Engineer: The target is a bacterial Mut7-C RNAse domain-containing protein, with this sequence: MTDIKAKFIVDGMLGKLARWLRIFGFDTEYFSGKDKYFLLWKARKEGRIILTRDHNLFIQNQDICIFIKSEDLKHQVRQIKKDVGIVFDNDLFFSRCNVCNSILEHKNLSDVIDNIPEYVARTHKDFSYCRSCGRIYWRGTHYERMLKFIESIQSDED

The starting design is a 66-residue minibinder: QPYWNAYRRLPEDASEEEALENALETYGLEEEKLSPEEKEELIDGSRQYARNPRPLERAVRRIFSR

Here is the predicted structure of the unmutated complex.
């Protein structure tokens, strides 16, 4: 059983990375502010690894920061996988809300039928729900591209 | 681009950004492939969906049928 224990906080230049880490099931906060002391305080209080492209922040806080070297998402994820030593657990994919980081609840069609468009109700039967923001999720039209992206990340690993 | 689709019920006073985002997430649409007029229809349809679903459904049907 793969154990996801790493928690992240990602600074404002890495928003797409934050969403993908949430897709993989990692507890990932996104910090869009400029107050680096608040960022450091939150990271230390919550036991989070800071992912940043701010070189000075990294140099001054190497015990909890990883400097993300690339602008390319695929290389960013590969770096984190190597530097942190995380393992992807397919069972945890899509376990977190992409927007608010909350853990999603599984819902059957009968649980959500009155709260989704009829088109969706006719074409899908398994859903996830974010209690925090009210979003109802289902597998999208680009799901196969997501699987190919994940495969491309893993194929470069030892 | 969404690998999962998502929907949430919006108030009629939702911002244009929220209304468009909700439509894009619901139907898996790519904003850069939409005309300004199509975006306006999606925004209007999303804002009124709880009261009247037909405008959003028509806008989406037109986009998928082109």
């Amino acid at each position: 059983m793969t154990d996801i224990k790493a928690k992240f906080i990602v600074d404002g230049m890495l928003g797409k990375l934050a969403r993908w880490l949430r897709i993989f099931g990692f507890d990932t906060e996104y910090f869009s502010g400029k107050d680096k002391y608040f960022l450091l305080w939150k990271a230390r209080k919550e036991g989070r690894i800071i992912l940043t492209r701010d070189h000075n922040l990294f140099i001054q806080n190497q015990d909890i920061c990883i400097f993300i070297k690339s602008e390319d998402l695929k290389h960013q994820v590969r770096q984190i996988k190597k530097d942190v030593g995380i393992v992807f657990d397919n069972d945890l994919f899509f376990s977190r809300c992409n927007v608010c980081n909350s853990i999603l609840e599984h819902k059957n069609l009968s649980d959500v039928i009155d709260n989704i468009p009829e088109y969706v109700a006719r074409t899908h039967k398994d859903f996830s729900y974010c209690r925090s923001c009210g979003r109802i999720y289902w597998r999208g039209t680009h799901y196969e591209r997501m699987l190919k992206f994940i495969e491309s990340i893993q194929s470069d690993e030892d | 681009q969404p690998y999962w689709n998502a929907y949430r019920r919006l108030p009629e006073d939702a911002s244009e950004e929220e209304a468009l985002e909700n439509a894009l997430e619901t139907y898996g649409l790519e904003e850069e492939k939409l005309s300004p007029e199509e975006k306006e229809e999606l925004i209007d349809g999303s804002r009124q969906y709880a009261r009247n679903p037909r405008p959003l459904e028509r806008a989406v049907r037109r986009i998928f049928s082109r």

How does it sit on the target?

Analyst: The predictions cannot place it with any confidence. Every structure and binding effect we discuss is computed, and none is measured in a laboratory.

Engineer: What does Arg8Tyr/Tyr27Ile do, with one swap in a loop and one in the first helix?

Analyst: Computed binding goes down. The mutant trades a positive charge for an aromatic ring, and another ring for a branched side chain. Neither version has a reliable placement, so contacts cannot explain the drop. The starting design remains the parent sequence.

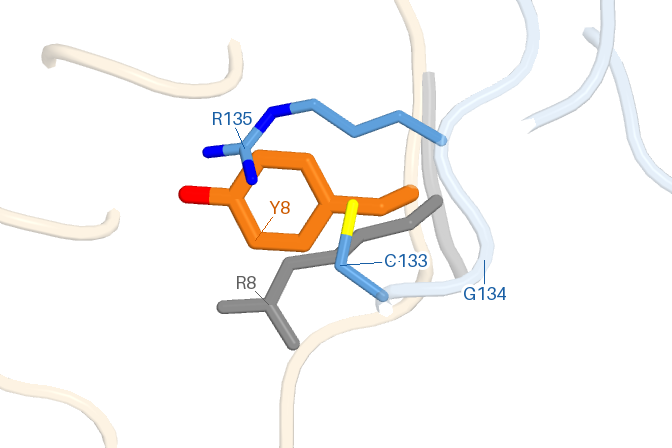
Arg8Tyr is shown near Cys133, Gly134 and Arg135, with the old side chain gray, the new one orange and the target's residues blue. These views use one predicted model apiece and draw its polar contacts as dashes; the text counts only contacts that most of the models share.

Engineer: And Tyr3Leu/Arg9Lys?

Analyst: That pair is expected to help, and it becomes the parent sequence. The binder now has a defined position. Leu3 rests against the target's Arg19 and Trp20, while Lys9 touches and hydrogen-bonds to the target's Asn115. Leucine offers a compact nonpolar surface and lysine keeps the positive charge, but either swap could be responsible.

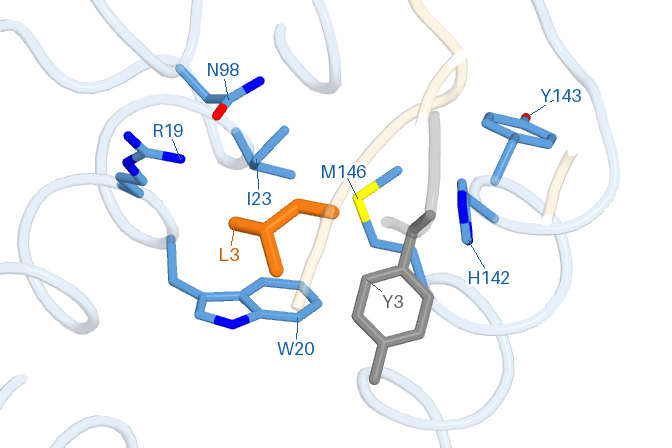
Tyr3Leu is shown with the target's Arg19, Trp20, His142 and Met146.

Engineer: How about Glu25Lys/Leu29Ala?

Analyst: It is predicted to weaken binding sharply. In the parent sequence, Glu25 grazes the target's Arg135, Trp138 and His142, and Leu29 brushes that same histidine. The mutant has no dependable placement. Turning a negative charge positive beside an arginine may cause repulsion, though shortening Leu29 could also matter.

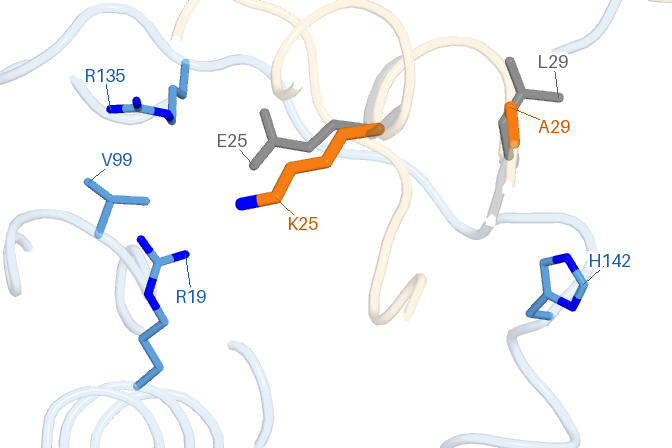
Glu25Lys/Leu29Ala is shown with the target's Arg19, Arg135 and His142.

Engineer: What happens with Asn5Ser alone, in the binder's strand?

Analyst: Computed binding falls steeply. Asn5 pairs its backbone with that of the target's Trp138, and its side chain hydrogen-bonds to the target backbone from Gly140 through Tyr143. With serine, the binder's position becomes uncertain. The smaller side chain probably cannot reproduce that network and offers little contact surface in return.

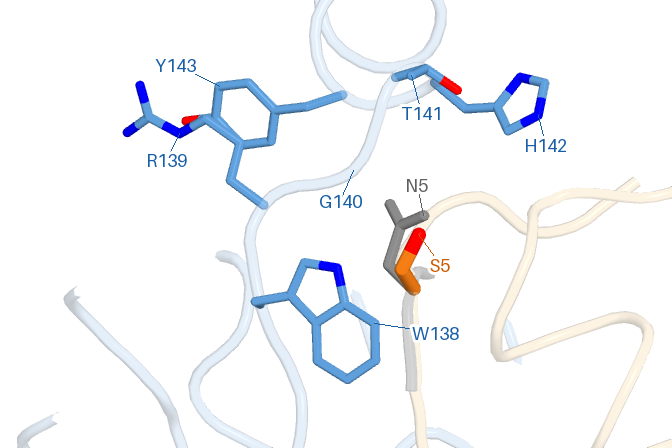
Asn5Ser is shown beside the target's stretch from Trp138 to Tyr143.

Engineer: What about Asn5Thr/Lys9Leu/Gly28Gln?

Analyst: This is predicted to be very damaging, with no clear docking left. Threonine lacks the amide of Asn5, and leucine cannot make the side-chain hydrogen bond from Lys9 to the target's Asn115. Glutamine adds bulk where Gly28 skims the target's Thr141, His142 and Arg145. The three effects cannot be separated.

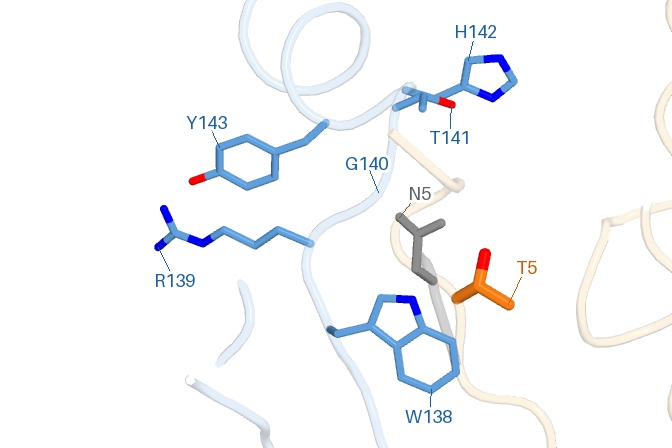
The Asn5Thr swap is shown with the target's Trp138, Gly140 and His142.

Engineer: And Ala6Ile/Phe64Val?

Analyst: Those swaps are expected to hurt badly. Ala6 lies against the target's Tyr137, and Phe64, in the third helix, against its Tyr119. The mutant cannot be placed reliably. Isoleucine may crowd the first contact, or valine may be too short for the second.

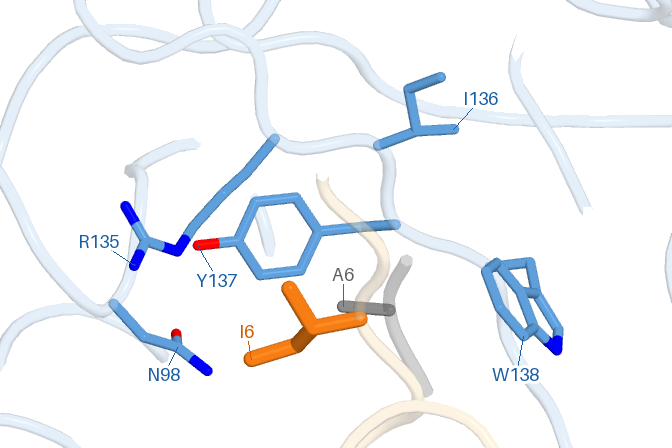
The Ala6Ile swap is shown with the target's Ile136, Tyr137 and Trp138.

Engineer: How does Ala6Val/Thr26Leu/Tyr49Asn fare?

Analyst: Computed binding goes down, and the placement becomes doubtful. Valine enlarges position 6 beside the target's Tyr137. Leucine replaces a small polar residue touching the target's Pro117 and Trp138, and asparagine removes the Tyr49 ring from that proline. Aromatic rings often sit well against proline, so that loss is one plausible cause.

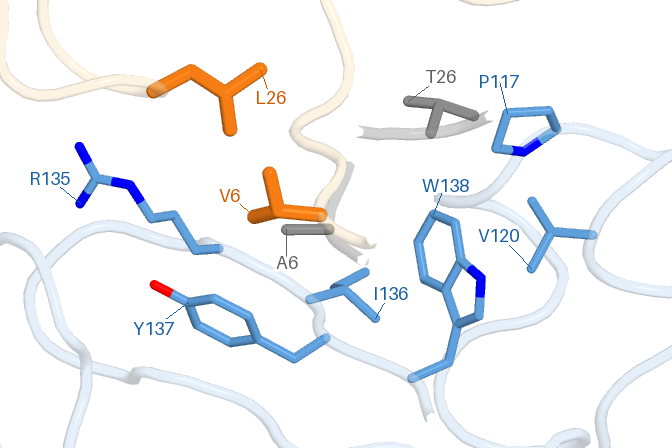
The Ala6Val and Thr26Leu swaps are shown with the target's Pro117, Tyr137 and Trp138.

Engineer: What does Arg8Gln/Gly28Gln give?

Analyst: It is predicted to weaken binding greatly. Arg8 lies against the target's Arg135, so removing a like charge might look attractive, yet the mutant has no settled position. Arginines can stack despite their charges, and that contact may be useful. Alternatively, glutamine may not fit at position 28, close to the target's His142.

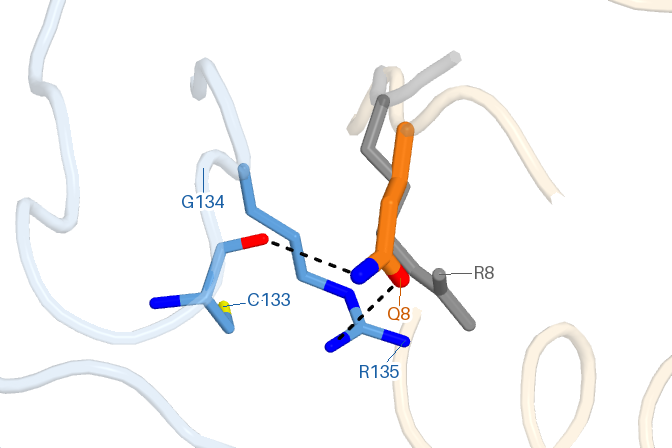
The Arg8Gln swap is shown with the target's Cys133, Gly134 and Arg135.

Engineer: And Asn5Phe by itself?

Analyst: Computed binding drops a long way, and the binder is no longer clearly docked. Phenylalanine cannot make asparagine's side-chain hydrogen bonds to the target backbone, and its rigid ring may be too large for the space beside the target's Trp138 and Gly140.

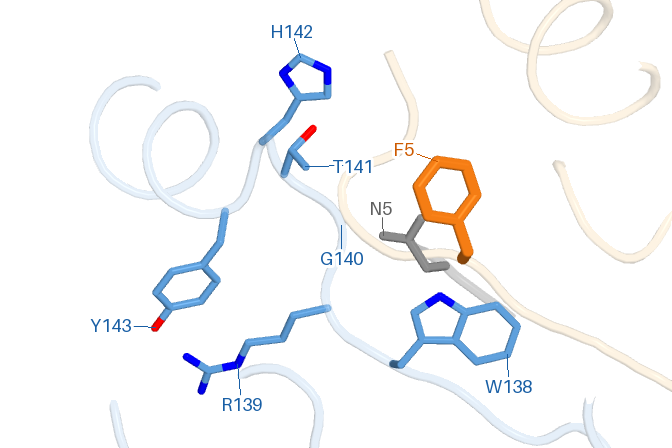
Asn5Phe is shown beside the target's Trp138, Gly140 and His142.

Engineer: What about Asn5Ile/Lys33Ala/Asn52Asp?

Analyst: The combination is predicted to be advantageous, and it becomes the parent sequence. Ile5 gives up asparagine's side-chain hydrogen bonds but keeps the backbone pairing with the target's Trp138, and still touches Trp138 and Gly140. Isoleucine favors strands, which may help. Position 33 has no lasting target contact before or after, while Asp52 now grazes the target's Tyr119.

The binder also shifts. Leu3 gains a backbone pairing with the target's Gly140 and contact with His142, and Trp4 meets the target's Trp138 while leaving Met146. Tyr7 loses contact with the target's Asn115, and Lys9 loses its hydrogen bond there. No single swap can take the credit.

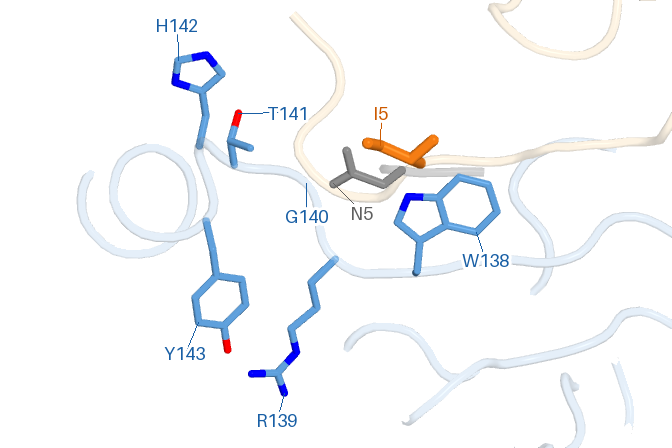
The Asn5Ile swap is shown beside the target's stretch from Trp138 to Tyr143.

Engineer: How does Glu25Ile do?

Analyst: It is expected to hurt. In this parent sequence, Glu25 forms a salt bridge with the target's Arg135, and its backbone hydrogen-bonds to the target's Arg19. Isoleucine only leans against Arg135. The binder also loses hydrogen bonds from Lys9 to the target's Asp114, Asn22 to Arg135, and Thr26 to Arg19. Its Glu30 gains a salt bridge with Arg19, apparently too little to compensate. The negative charge at position 25 seems to support a wider polar network.

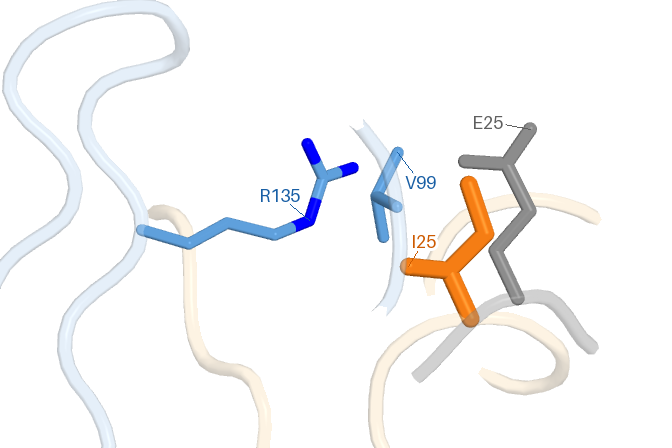
Glu25Ile is shown with the target's Val99 and Arg135, with the old binder laid onto the new pose.

Engineer: And Ile5Ala/Lys9Ser/Arg51Gln?

Analyst: Computed binding goes far down, leaving no trustworthy placement. Alanine offers less surface to the target's Trp138 and Gly140. Serine is probably too short to replace Lys9, which hydrogen-bonds to the backbone of the target's Asp114 and touches Asn115. Arg51 only brushes the target's Tyr119, but its swap cannot be ruled out as a cause.

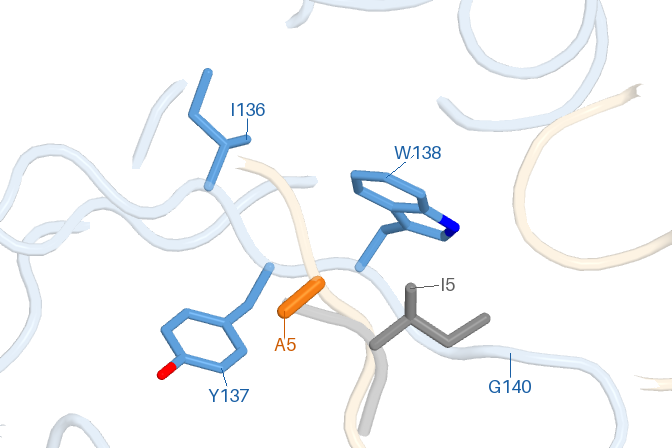
The Ile5Ala swap is shown with the target's Tyr137, Trp138 and Gly140.

Engineer: What comes of Trp4Tyr/Arg8Gln/Tyr49Leu?

Analyst: The mutant is predicted to be severely damaging, and its position is unresolved. Trp4 spreads across the target's Phe94, Ser128, Tyr137, Trp138 and Arg139, a surface that tyrosine may cover less well. Arg8 now hydrogen-bonds to the backbone of the target's Cys133, which glutamine may not reach. Leucine also takes away the ring against the target's Pro117. Any of these could contribute.

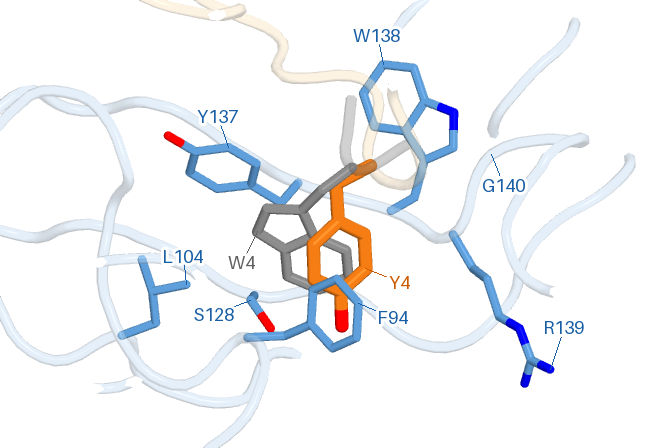
The Trp4Tyr swap is shown with the target's Phe94, Ser128, Tyr137, Trp138 and Arg139.

Engineer: And Arg8His/Tyr49Asp?

Analyst: That is expected to hurt a great deal. Histidine lacks the reach of Arg8 toward the target's Cys133 and Arg135. Tyr49 touches the target's Pro117 and hydrogen-bonds through its backbone to Tyr119, and aspartate puts a short, charged group in its place. With no convincing docking for the mutant, both explanations remain inferences.

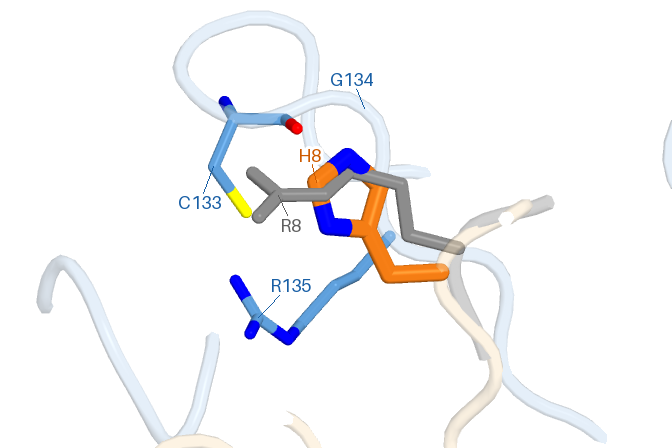
The Arg8His swap is shown with the target's Cys133, Gly134 and Arg135.

Engineer: How about Ile5Trp/Lys9His?

Analyst: Computed binding plunges, and the placement is again unreliable. Tryptophan may be too bulky where Ile5 meets the target's Trp138 and Gly140. Histidine, shorter than lysine and mostly uncharged, may also fail to hold the backbone of the target's Asp114.

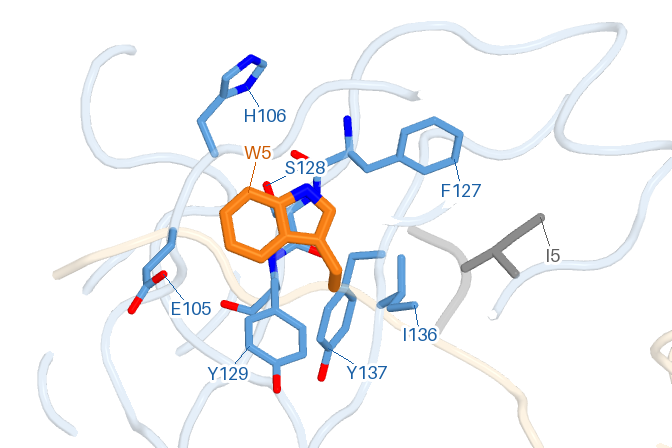
The Ile5Trp swap is shown near the target's Phe127, Ser128 and Tyr137, with the mutant laid onto the earlier design's pose.

Engineer: What does Trp4Phe/Ile5Met/Asn22Gln do?

Analyst: It is predicted to weaken binding severely, although each swap is conservative. Phenylalanine offers less area to the patch around the target's Tyr137, and methionine is more flexible than isoleucine beside Trp138. Glutamine lengthens a side chain that hydrogen-bonds to the target's Arg135. The mutant has no firm position, which suggests that shape matters at one or more of these sites.

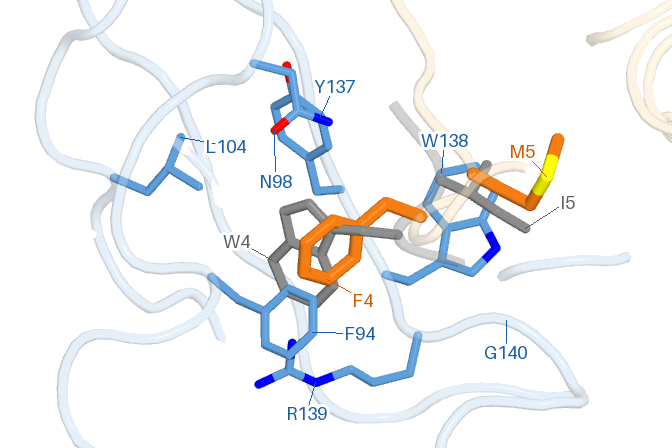
The Trp4Phe and Ile5Met swaps are shown with the target's Phe94, Tyr137, Trp138 and Gly140.

Engineer: And Leu3Trp/Ile5Phe?

Analyst: Computed binding goes down heavily. Leu3 touches the target's Trp20, His142, Arg145 and Met146 and pairs its backbone with Gly140. With two large rings added, the binder cannot be confidently positioned. Phenylalanine at position 5 also fares poorly alone in the earlier parent sequence, so tryptophan is not necessarily the cause.

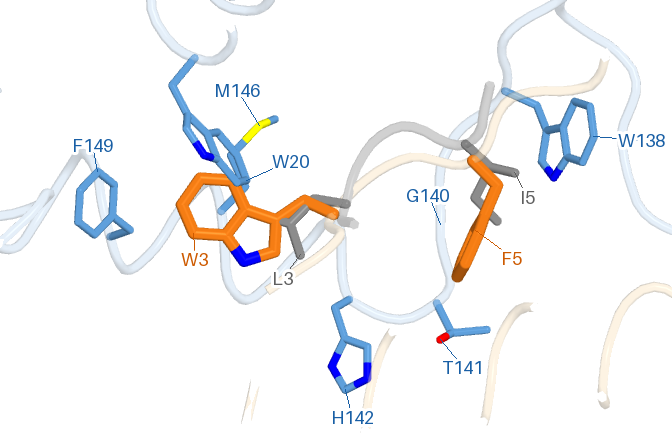
Leu3Trp/Ile5Phe is shown with the target's Trp20, Trp138, Gly140, His142 and Met146.

Engineer: What about Leu3Glu?

Analyst: This swap is predicted to strengthen binding, and it is carried forward. Glu3 keeps the backbone pairing with the target's Gly140 and the contacts with His142 and Met146, leaving Trp20 and Arg145 and gaining Tyr143. The binder's Trp4 also gains contact with Tyr143 and Met146. Glu3 shows no salt bridge, so the benefit may come from a closer fit of this end of the strand.

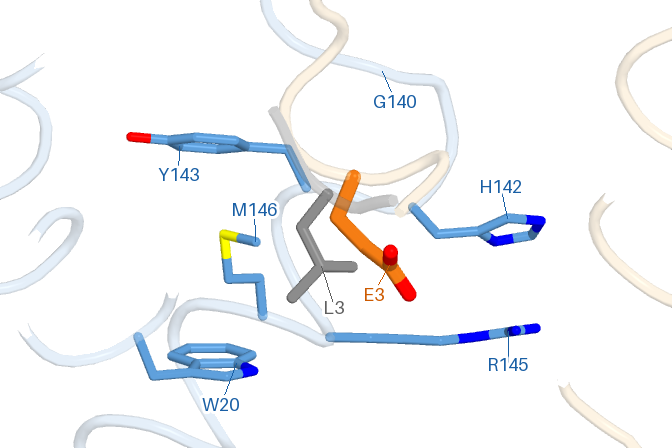
Leu3Glu is shown with the target's Trp20, Gly140, His142, Tyr143, Arg145 and Met146.

Engineer: Which design is best overall?

Analyst: That last mutant, which differs from the start by Tyr3Glu/Asn5Ile/Arg9Lys/Lys33Ala/Asn52Asp. Its computed binding is far better, and its interface is predicted with confidence. Its sequence is: QPEWIAYRKLPEDASEEEALENALETYGLEEEALSPEEKEELIDGSRQYARDPRPLERAVRRIFSR

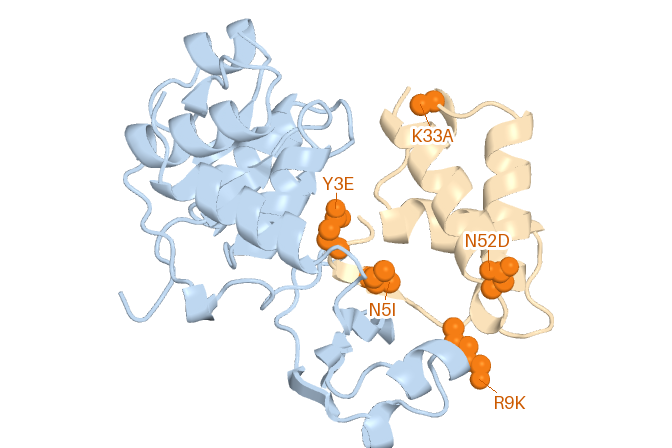
The whole final complex is shown with the target pale blue, the binder pale orange and the side chains that differ from the start as orange spheres.

Engineer: So what does this target want from a binder?

Analyst: The predictions favor a short strand laid along the target's own, with binder positions 3, 5 and 7 pairing their backbones with the target's Gly140, Trp138 and Ile136. On that strand they favor glutamate at 3, a broad tryptophan at 4, a branched isoleucine at 5, a small alanine at 6, and tyrosine at 7 against the target's Ile116, Pro117 and Trp138. Just beyond it, the long Arg8 and Lys9 reach the target backbone at Cys133 and Asp114.

The binder's helices support this. Asn22, Glu25 and Thr26 supply polar partners for the target's Arg135, while Tyr49 and Pro53 cover the target's Pro117 and Tyr119.

Single swaps argue most directly against losing the negative charge at 25, and against serine or phenylalanine at 5. Combined swaps, with less certainty, argue against shrinking Trp4, enlarging Ala6, shortening Arg8 or Lys9, and removing the ring at 49.